The target was the Gcp-like domain-containing protein from Pelagibacter.

Target sequence: MTNLVIDAASDKIFFSIIKDSKSYTTEHSNSRENFDKLVKLLNKFLSEKDTNINQIKKIYINRGPGKFSSLRTSISIAKALSLANRIELVGFTSMDIKNINDYKKLIELDNEDKLTKDLINPVYSS

Starting nanobody binder, numbered sequentially along the chain: EVQLLESGGGEVQPGGSLRLSCAASGFTIGISVMSWYRQAPGKQREWVSEIVDSSFIFYAESVKGRFTISRDNAKNTLYLQMSSLRAEDTAVYYCAKFSIGGGLEKTEHWGQGTLVTVKP

A model of the two together, with the target as the first chain:
Amino acid sequence: MTNLVIDAASDKIFFSIIKDSKSYTTEHSNSRENFDKLVKLLNKFLSEKDTNINQIKKIYINRGPGKFSSLRTSISIAKALSLANRIELVGFTSMDIKNINDYKKLIELDNEDKLTKDLINPVYSS
Amino acid sequence: EVQLLESGGGEVQPGGSLRLSCAASGFTIGISVMSWYRQAPGKQREWVSEIVDSSFIFYAESVKGRFTISRDNAKNTLYLQMSSLRAEDTAVYYCAKFSIGGGLEKTEHWGQGTLVTVKP
């Protein structure tokens, strides 16, 4: 019923809850400080939306393209949440959505089997 | 109880190779976020490499192309293959497991470390 989006691929960090065909999105600057406390920021967001992690059915994680540090941190956290709470983790890319307001479209794409169920490594560049 | 035991450290000449191992118990390594860190004398502990799953592997820029992280799920063991070693790679190397607890707090489990010394 309730789905979580974690998207740190762009110049901002986004969290979104998708519930009953509505989405509630928050953003944070893409800074080292915010990545160091990313789990705390997520916990605050869920608390503000009266949502426990055990209510989350799926996590949608943006796997890129994007900055290396942003993707590593966000993907690692999303995977750890998935493991700890037995939540299905589904990858998407920035090409799957036109803009941040389109996170609800991830549900449609997932239902059409157009998103990967596994994480796919971004291209590692030197 | 989560336990991590590193081994495979030793002395090596510049340009040499070593393979570090981290034997894990109390959890399944193949479905865990696992990392290598290192700490040189007098320096802060620094991140080296991380394996999230078979599809997501990350390296610090300073080791990219020289080090390879892998795991053997049948042996529940994490590896770090190090090659083209330099004096700056001298450090105690630690295996770590990253977890998020029920209260949404980040937790880490660490091994005791294994010393790698690259001769000047």
């Amino acid at each position: 019923m309730t789905n979580l989006v974690i998207d740190a691929a762009s110049d901002k960090i986004f969290f979104s809850i998708i519930k009953d065909s509505k989405s509630y999105t928050t953003e944070h600057s893409n800074s080292r400080e915010n990545f160091d406390k990313l789990v705390k920021l997520l916990n605050k967001f869920l608390s503000e939306k009266d949502t426990n992690i055990n209510q989350i059915k799926k996590i949608y994680i943006n796997r890129g393209p994007g900055k290396f540090s942003s993707l590593r941190t966000s993907i690692s956290i999303a995977k750890a949440l998935s493991l700890a709470n037995r939540i299905e983790l589904v990858g998407f890319t920035s090409m799957d959505i036109k803009n941040i307001n389109d996170y609800k479209k991830l549900i449609e794409l997932d239902n059409e089997d157009k998103l990967t169920k596994d994480l796919i490594n971004p291209v590692y560049s030197s | 109880e989560v336990q991590l035991l590193e081994s495979g450290g030793g002395e090596v000449q510049p340009g040499g190779s070593l393979r570090l191992s981290c034997a894990a118990s109390g959890f399944t390594i193949g479905i865990s976020v696992m990392s290598w860190y290192r700490q040189a004398p007098g320096k802060q502990r620094e991140w080296v490499s991380e394996i999230v799953d078979s599809s997501f592997i990350f390296y610090a820029e300073s080791v990219k192309g020289r080090f390879t992280i892998s795991r053997d799920n049948a042996k529940n063991t994490l590896y770090l293959q190090m090659s083209s070693l330099r004096a700056e790679d001298t450090a105690v190397y630690y295996c770590a497991k990253f977890s998020i607890g029920g209260g949404l707090e980040k937790t880490e489990h660490w091994g005791q470390g294994t010393l790698v010394t690259v001769k000047p």

Every structure and binding outcome described here came from prediction, not measurement.

## Trial 1: Position 58

The first edit changed the binder's phenylalanine 58 to arginine. This CDR2 ring had rested against the target's Phe68, Arg72 and Tyr124. The modelled interaction got much weaker, and the starting design remained the running best. The variant could not be placed reliably, plausibly because it gave up aromatic packing and brought a positive charge near target Arg72.

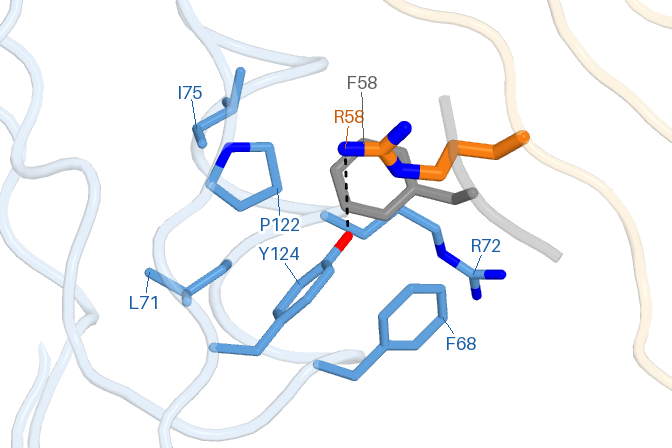
Phenylalanine 58 to arginine, with the old side chain gray, the new one orange, and target residues including Phe68, Arg72 and Tyr124 blue. Throughout, dashed lines are the polar contacts of just the one model drawn; the text follows the consensus of the predictions, so the two can differ.

## Trial 2: Positions 50 and 53

This trial changed glutamate 50 to glutamine and aspartate 53 to tryptophan. Binder Glu50 had formed a salt bridge with target Arg72 and a hydrogen bond to Ser76, while binder Asp53 had grazed target Lys79 and Leu119. The pair was expected to hurt badly and was dropped. No dependable binding arrangement emerged. Removing acids beside basic target residues was a likely cause, though the tryptophan's bulk could also have mattered.

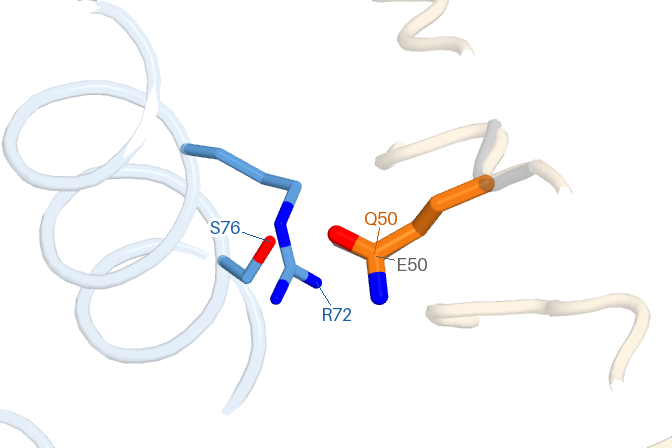
Glutamate 50 to glutamine near target Arg72 and Ser76, with the variant overlaid on the earlier pose.

## Trial 3: Position 54

Changing serine 54 to threonine altered a CDR2 residue with no lasting target contact. Predicted affinity stayed about level, so the edit was not kept. Threonine also found no steady partner, which probably explained the indifference, although binder Val33 gained packing with target Ala80, and binder Asp53 with target Lys79.

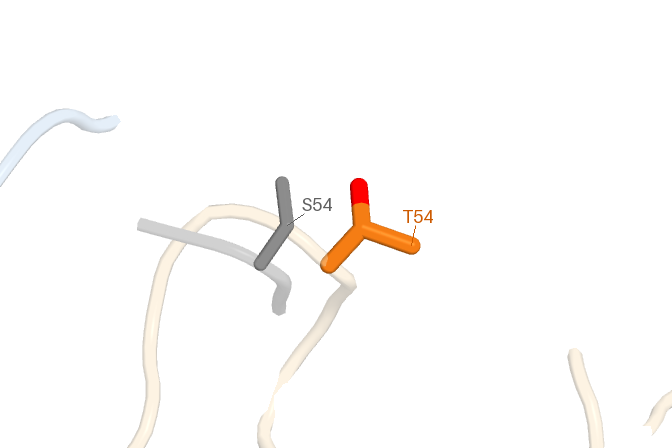
Serine 54 to threonine, with no target residue near enough to show.

## Trial 4: Positions 56, 98 and 103

The edits were phenylalanine 56 to isoleucine in CDR2, with phenylalanine 98 to histidine and glycine 103 to lysine in CDR3. On the target, the first ring had covered Ile75 and Leu119 through Pro122, the second had met Ile77 and Ala80, and the glycine had brushed Asn43.

The modelled interaction hardly changed, and the running best stood. Isoleucine still reached target Ile75 and Ile120, histidine made no steady contact, and lysine only skimmed Asn43. Binder Phe58 picked up target Pro122. Neither replaced ring seemed indispensable here.

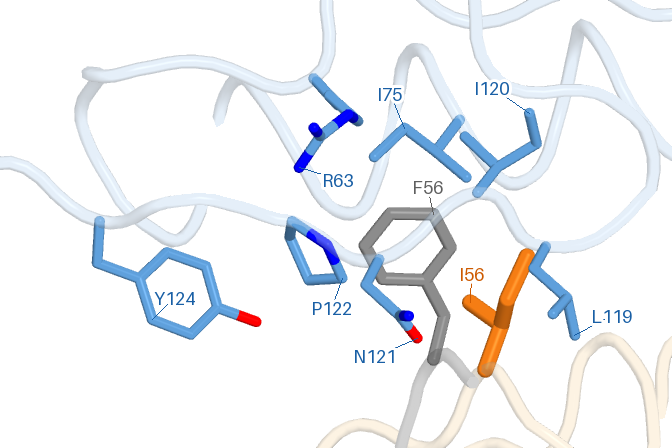
Phenylalanine 56 to isoleucine beside target Ile75 and Leu119 through Pro122.

## Trial 5: Positions 53 and 105

Aspartate 53 to tyrosine came with glutamate 105 to leucine. The aspartate had lightly touched target Lys79 and Leu119, while the CDR3 glutamate had no regular partner. The edits were expected to reduce affinity sharply and were discarded. The binder had no clear placement. An aromatic ring may have suited the space beside target Lys79 poorly, but neither edit was tested alone.

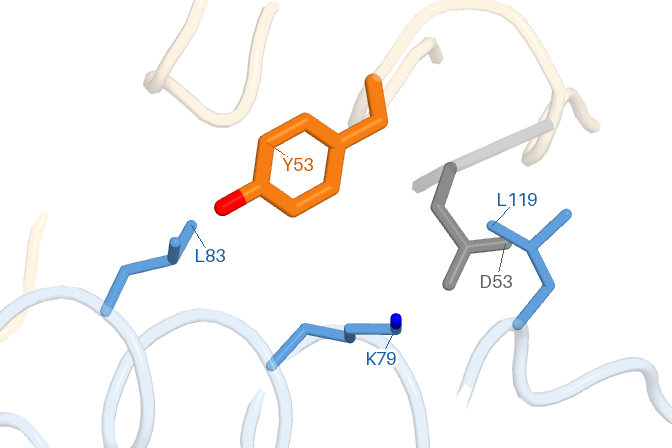
Aspartate 53 to tyrosine near target Lys79, Leu83 and Leu119.

## Trial 6: Position 59

Next came tyrosine 59 to leucine, at a CDR2 site in glancing contact with target Phe68. It was expected neither to help nor to hurt, and tyrosine stayed. Leucine was just as peripheral, suggesting that the ring contributed little. Binder Phe58 gained target Pro122, while binder Val52 lost target Ser76.

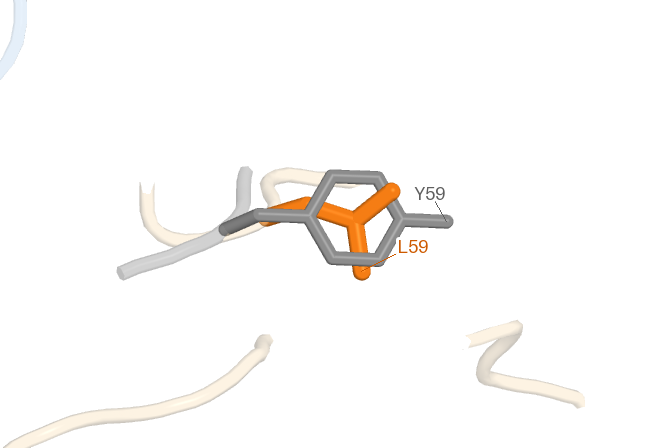
Tyrosine 59 to leucine, with no target residue close enough to draw.

## Trial 7: Positions 29, 34 and 55

This variant combined isoleucine 29 to valine, methionine 34 to leucine and serine 55 to glycine. The first two, in CDR1, had no stable target contact. The serine had hydrogen-bonded to the backbone of target Leu119 and leaned on Ile120.

The modelled interaction became far weaker, and the edits were rejected. No trustworthy pose was found. Glycine might have cost the hydrogen bond and loosened CDR2, or the other edits might have disturbed the binder's own packing.

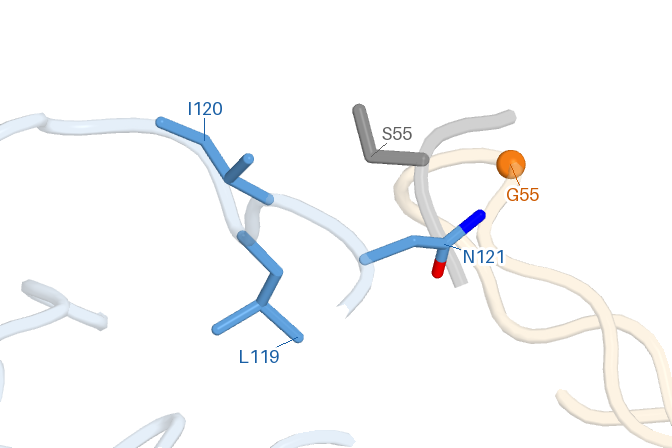
Serine 55 to glycine by target Leu119, Ile120 and Asn121, with the variant overlaid on the earlier pose.

## Trial 8: Positions 50, 53 and 56

CDR2 received glutamate 50 to methionine, aspartate 53 to serine and phenylalanine 56 to tryptophan. The glutamate had held target Arg72 and Ser76, the aspartate had grazed Lys79, and the ring had covered Ile75 and the stretch around Ile120.

Expected to reduce affinity, the set was left behind. The binder sat differently, with methionine on target Ala80 and Leu83, serine on Phe35, and tryptophan against Val39, Leu42 and Leu81 and hydrogen-bonded to Asn43. These contacts apparently did not make up for the original ones.

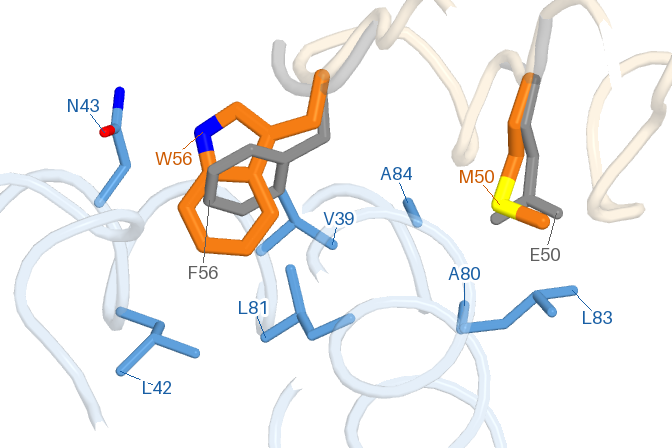
Phenylalanine 56 to tryptophan and glutamate 50 to methionine near target Val39, Asn43, Ala80 and Leu83, with the old binder overlaid on the new pose.

## Trial 9: Positions 52, 56 and 57

Valine 52 to tryptophan accompanied phenylalanine 56 to isoleucine and isoleucine 57 to tyrosine. The valine had sat against target Ser76 and Lys79, the phenylalanine against Ile75 and Leu119 through Pro122, and the isoleucine just within reach of Tyr124.

The modelled interaction got weaker, so nothing was carried forward. The pose was uncertain. Since isoleucine at 56 had been tolerated in trial 4, crowding by one of the new aromatic rings seemed the likelier cause.

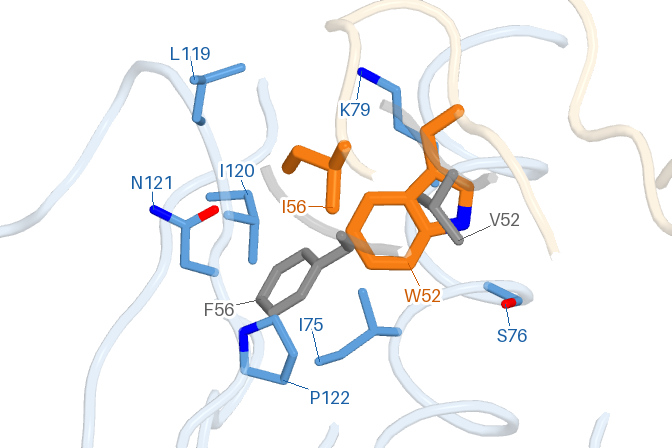
Valine 52 to tryptophan and phenylalanine 56 to isoleucine near target Ile75, Ser76, Lys79 and Ile120.

## Trial 10: Positions 56 and 58

Phenylalanine 56 to serine and phenylalanine 58 to leucine removed one ring from target Ile75 and the Ile120 region, and another from Phe68, Arg72 and Tyr124. This was expected to hurt, and the starting design stayed. Serine hydrogen-bonded to target Lys79, and leucine met Asn121 and Pro122. Despite new contacts elsewhere, binder Glu50 lost its salt bridge to target Arg72, so the rings may have helped position it.

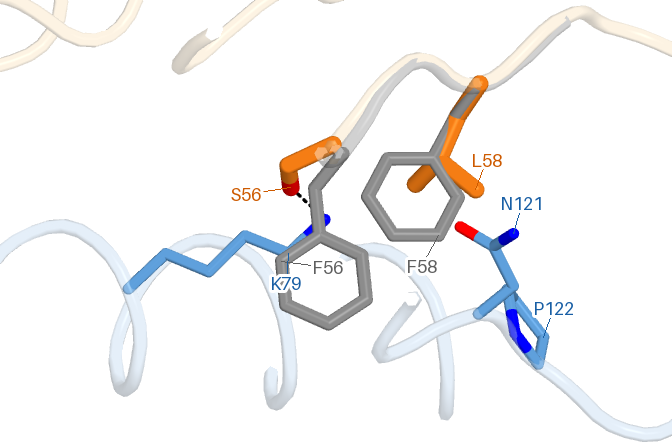
Phenylalanine 56 to serine and phenylalanine 58 to leucine by target Lys79, Asn121 and Pro122, with the old binder overlaid on the new pose.

## Trial 11: Position 104

Leucine 104 to methionine changed a CDR3 residue lying against target Asn43 and Ile53. The modelled interaction got stronger, making this the running best. Methionine kept both partners and added target Val39 and Leu81, probably because its longer, flexible chain reached further across this largely nonpolar helical surface.

CDR2 contacts also shifted. Binder Phe58 traded target Tyr124 for Ile75, the backbone of binder Tyr59 hydrogen-bonded to target Tyr124, and binder Phe56 left target Leu119 and Pro122.

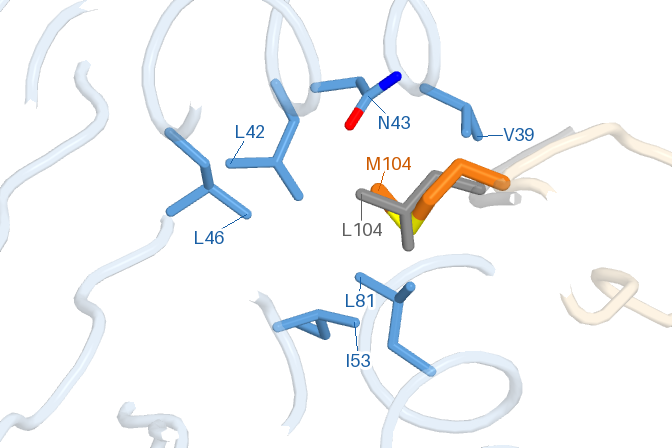
Leucine 104 to methionine among target Val39, Asn43, Ile53 and Leu81.

## Trial 12: Positions 102 and 106

Glycine 102 to proline was paired with lysine 106 to glutamate in CDR3. The glycine had no steady partner, and the lysine had lain against target Val39. Together they were expected to enhance affinity, and both entered the running best.

Proline made no lasting contact, and glutamate still met target Val39. Binder Ile31, Val33 and Val52 gained target Leu83, Ser76 and Ile75 respectively, while losses included a salt bridge from binder Asp53 to target Lys79. The contacts did not clearly explain the gain, though proline may have stiffened the loop.

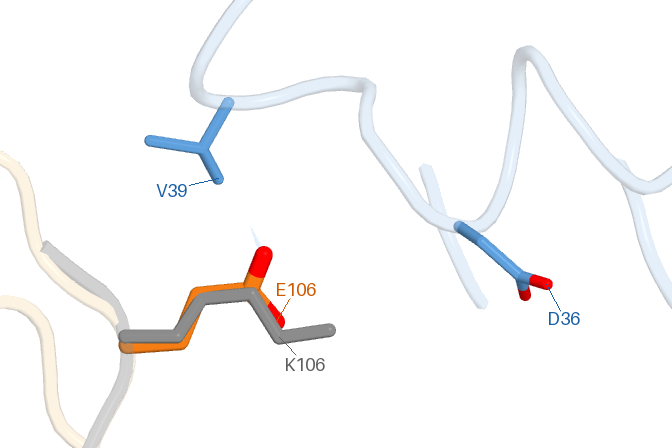
Lysine 106 to glutamate beside target Asp36 and Val39.

## Trial 13: Positions 33 and 34

In CDR1, the edits were valine 33 to isoleucine and methionine 34 to leucine. Only the valine had steady partners, target Ser76 and Lys79. The modelled interaction was about as strong as before, and the running best was unchanged. Isoleucine met target Ser76 and Ala80, while leucine found no partner. The binder shifted, its Phe56 exchanging target Arg63 for Lys79, Leu89 and Ile120, so gains and losses may have cancelled.

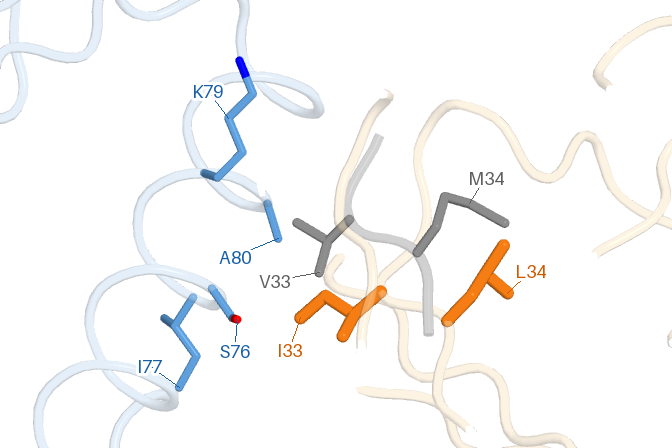
Valine 33 to isoleucine and methionine 34 to leucine, with target Ser76, Ile77, Lys79 and Ala80.

## Trial 14: Positions 33, 101 and 108

Valine 33 to isoleucine returned, alongside glycine 101 to threonine and glutamate 108 to methionine. The valine had touched target Ser76 and Lys79, while neither CDR3 residue had a regular contact. The combination was expected to help and became the running best.

Isoleucine kept both partners and added target Ala80, threonine grazed Ala84, and methionine had no steady contact. Binder Phe98 gained target Ser76 and binder Met104 gained target Leu46, though binder Ile31 and Val52 lost some packing. A closer fit along the helices seemed plausible, but isoleucine could not take the credit alone, given trial 13.

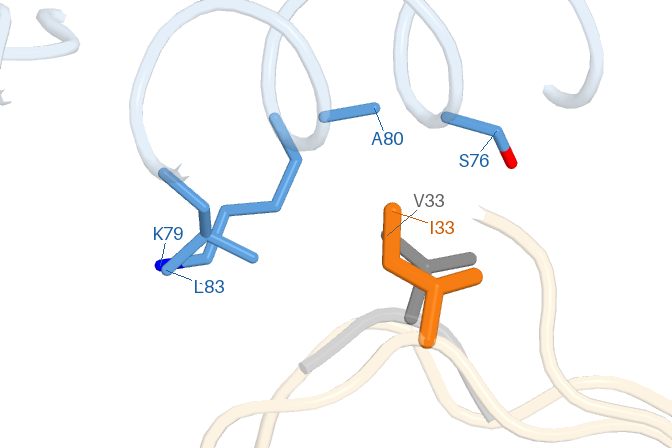
Valine 33 to isoleucine near target Ser76, Lys79, Ala80 and Leu83.

## Trial 15: Positions 56, 58 and 100

This trial changed phenylalanine 56 to tryptophan, phenylalanine 58 to leucine and isoleucine 100 to leucine. Their target partners had been Arg63 and Ile75 for the first, Phe68 and Arg72 for the second, and Ile77, Ala80 and Leu81 for the third.

A much weaker modelled interaction ruled the set out. Tryptophan added target Ile120 through Pro122, but binder Leu58 traded target Phe68 for Pro122, and binder Leu100 traded target Ile77 for Val39. The lost packing probably mattered more than the added reach.

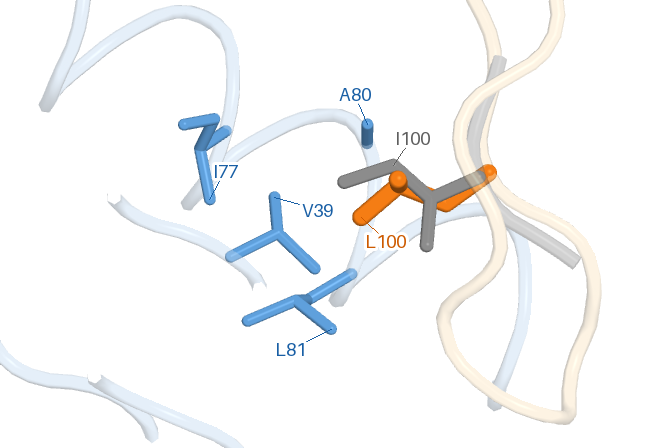
Isoleucine 100 to leucine among target Val39, Ile77, Ala80 and Leu81.

## Trial 16: Positions 31, 98 and 104

Isoleucine 31 to tryptophan joined phenylalanine 98 to methionine and methionine 104 to isoleucine. On the target, the first residue had brushed Leu83, the second had covered Ser76, Ile77 and Ala80, and the third had nestled among Val39, Leu42, Asn43, Leu46, Ile53 and Leu81.

The edits were expected to reduce affinity greatly and were not kept. Binder Trp31 stayed marginal, binder Met98 missed target Ile77, and binder Ile104 lost target Val39, Leu42 and Leu46. Thinner CDR3 packing was the likely reason.

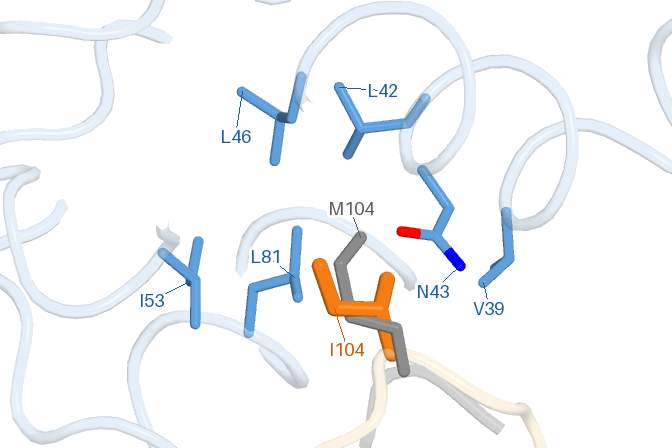
Methionine 104 to isoleucine among target Val39, Leu42, Asn43, Leu46, Ile53 and Leu81.

## Trial 17: Positions 33, 55 and 104

The edits were isoleucine 33 to valine, serine 55 to glycine and methionine 104 to leucine. The isoleucine had touched target Ser76, Lys79 and Ala80, the serine by now had no steady partner, and the methionine had occupied the patch around Val39, Ile53 and Leu81.

The modelled interaction weakened greatly, and the running best held. No reliable pose remained. Reversing earlier edits may have cost packing, and glycine may have made CDR2 too flexible, consistent with trial 7.

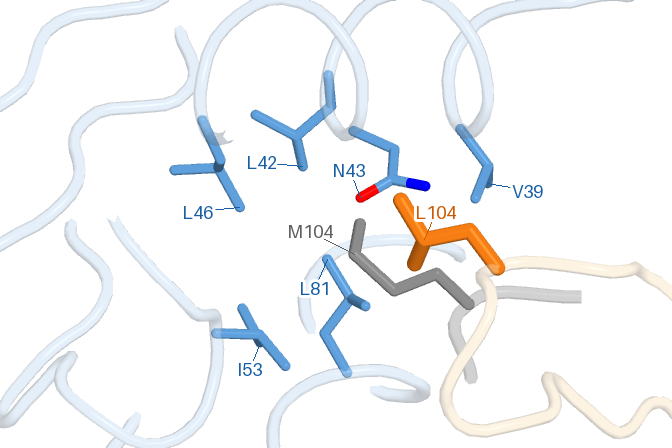
Methionine 104 to leucine near target Val39, Asn43, Ile53 and Leu81, with the variant overlaid on the earlier pose.

## Trial 18: Positions 58 and 106

Phenylalanine 58 to tyrosine came with glutamate 106 to leucine. The ring had lain against target Phe68 and Arg72, and the glutamate against Val39. The pair was expected to hurt considerably and was dropped.

Tyrosine kept both partners and added target Pro122, while leucine moved to Phe35. Target Val39 passed from binder Met104 to Ile100. A poorly accommodated hydroxyl or a rearranged CDR3 could have been responsible, but the contacts did not explain so large a loss.

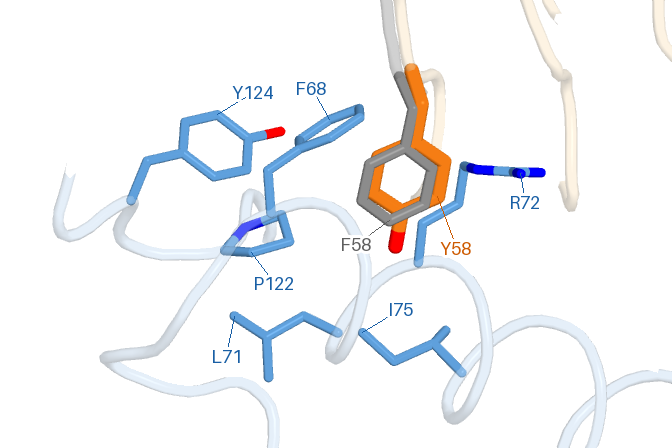
Phenylalanine 58 to tyrosine beside target Phe68, Arg72 and Pro122.

## What the predictions favored

The overall best design came from trial 14, with a far stronger modelled interaction than the start. It carried valine 33 to isoleucine, glycine 101 to threonine, glycine 102 to proline, leucine 104 to methionine, lysine 106 to glutamate and glutamate 108 to methionine.

Final sequence: EVQLLESGGGEVQPGGSLRLSCAASGFTIGISIMSWYRQAPGKQREWVSEIVDSSFIFYAESVKGRFTISRDNAKNTLYLQMSSLRAEDTAVYYCAKFSITPGMEETMHWGQGTLVTVKP

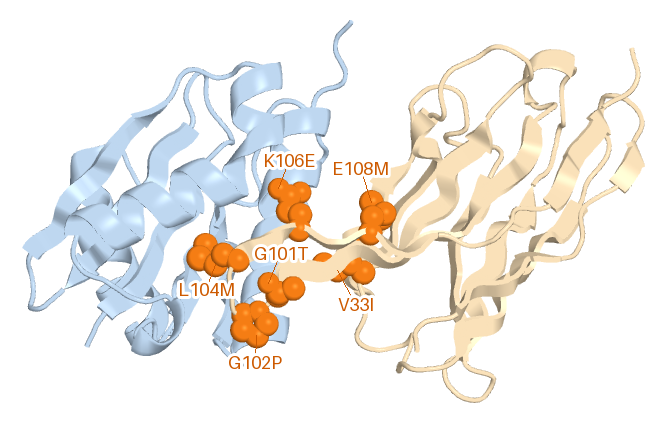
The final complex, with the target pale blue, the binder pale orange and side chains that differ from the start as orange spheres.

The predictions favored nonpolar packing along the target's helices. The clearest gain came from a long, flexible methionine at binder position 104, reaching the patch around target Val39, Ile53 and Leu81. Binder Ile33, Phe98 and Ile100 covered the helix from target Ser76 to Leu81. Binder Phe58 and the unedited framework residue Trp47 set aromatic rings against target Phe68 and Arg72, while acids at binder positions 50 and 53 paired with target Arg72 and Lys79. Position 56 accepted phenylalanine or isoleucine against target Ile75.

The predictions disfavored replacing binder Phe58, most clearly with arginine. Variants also fared worse when they removed the acids at 50 or 53, put tryptophan at 52 or glycine at 55, or placed a branched side chain at 104, although most of that evidence came from combined edits.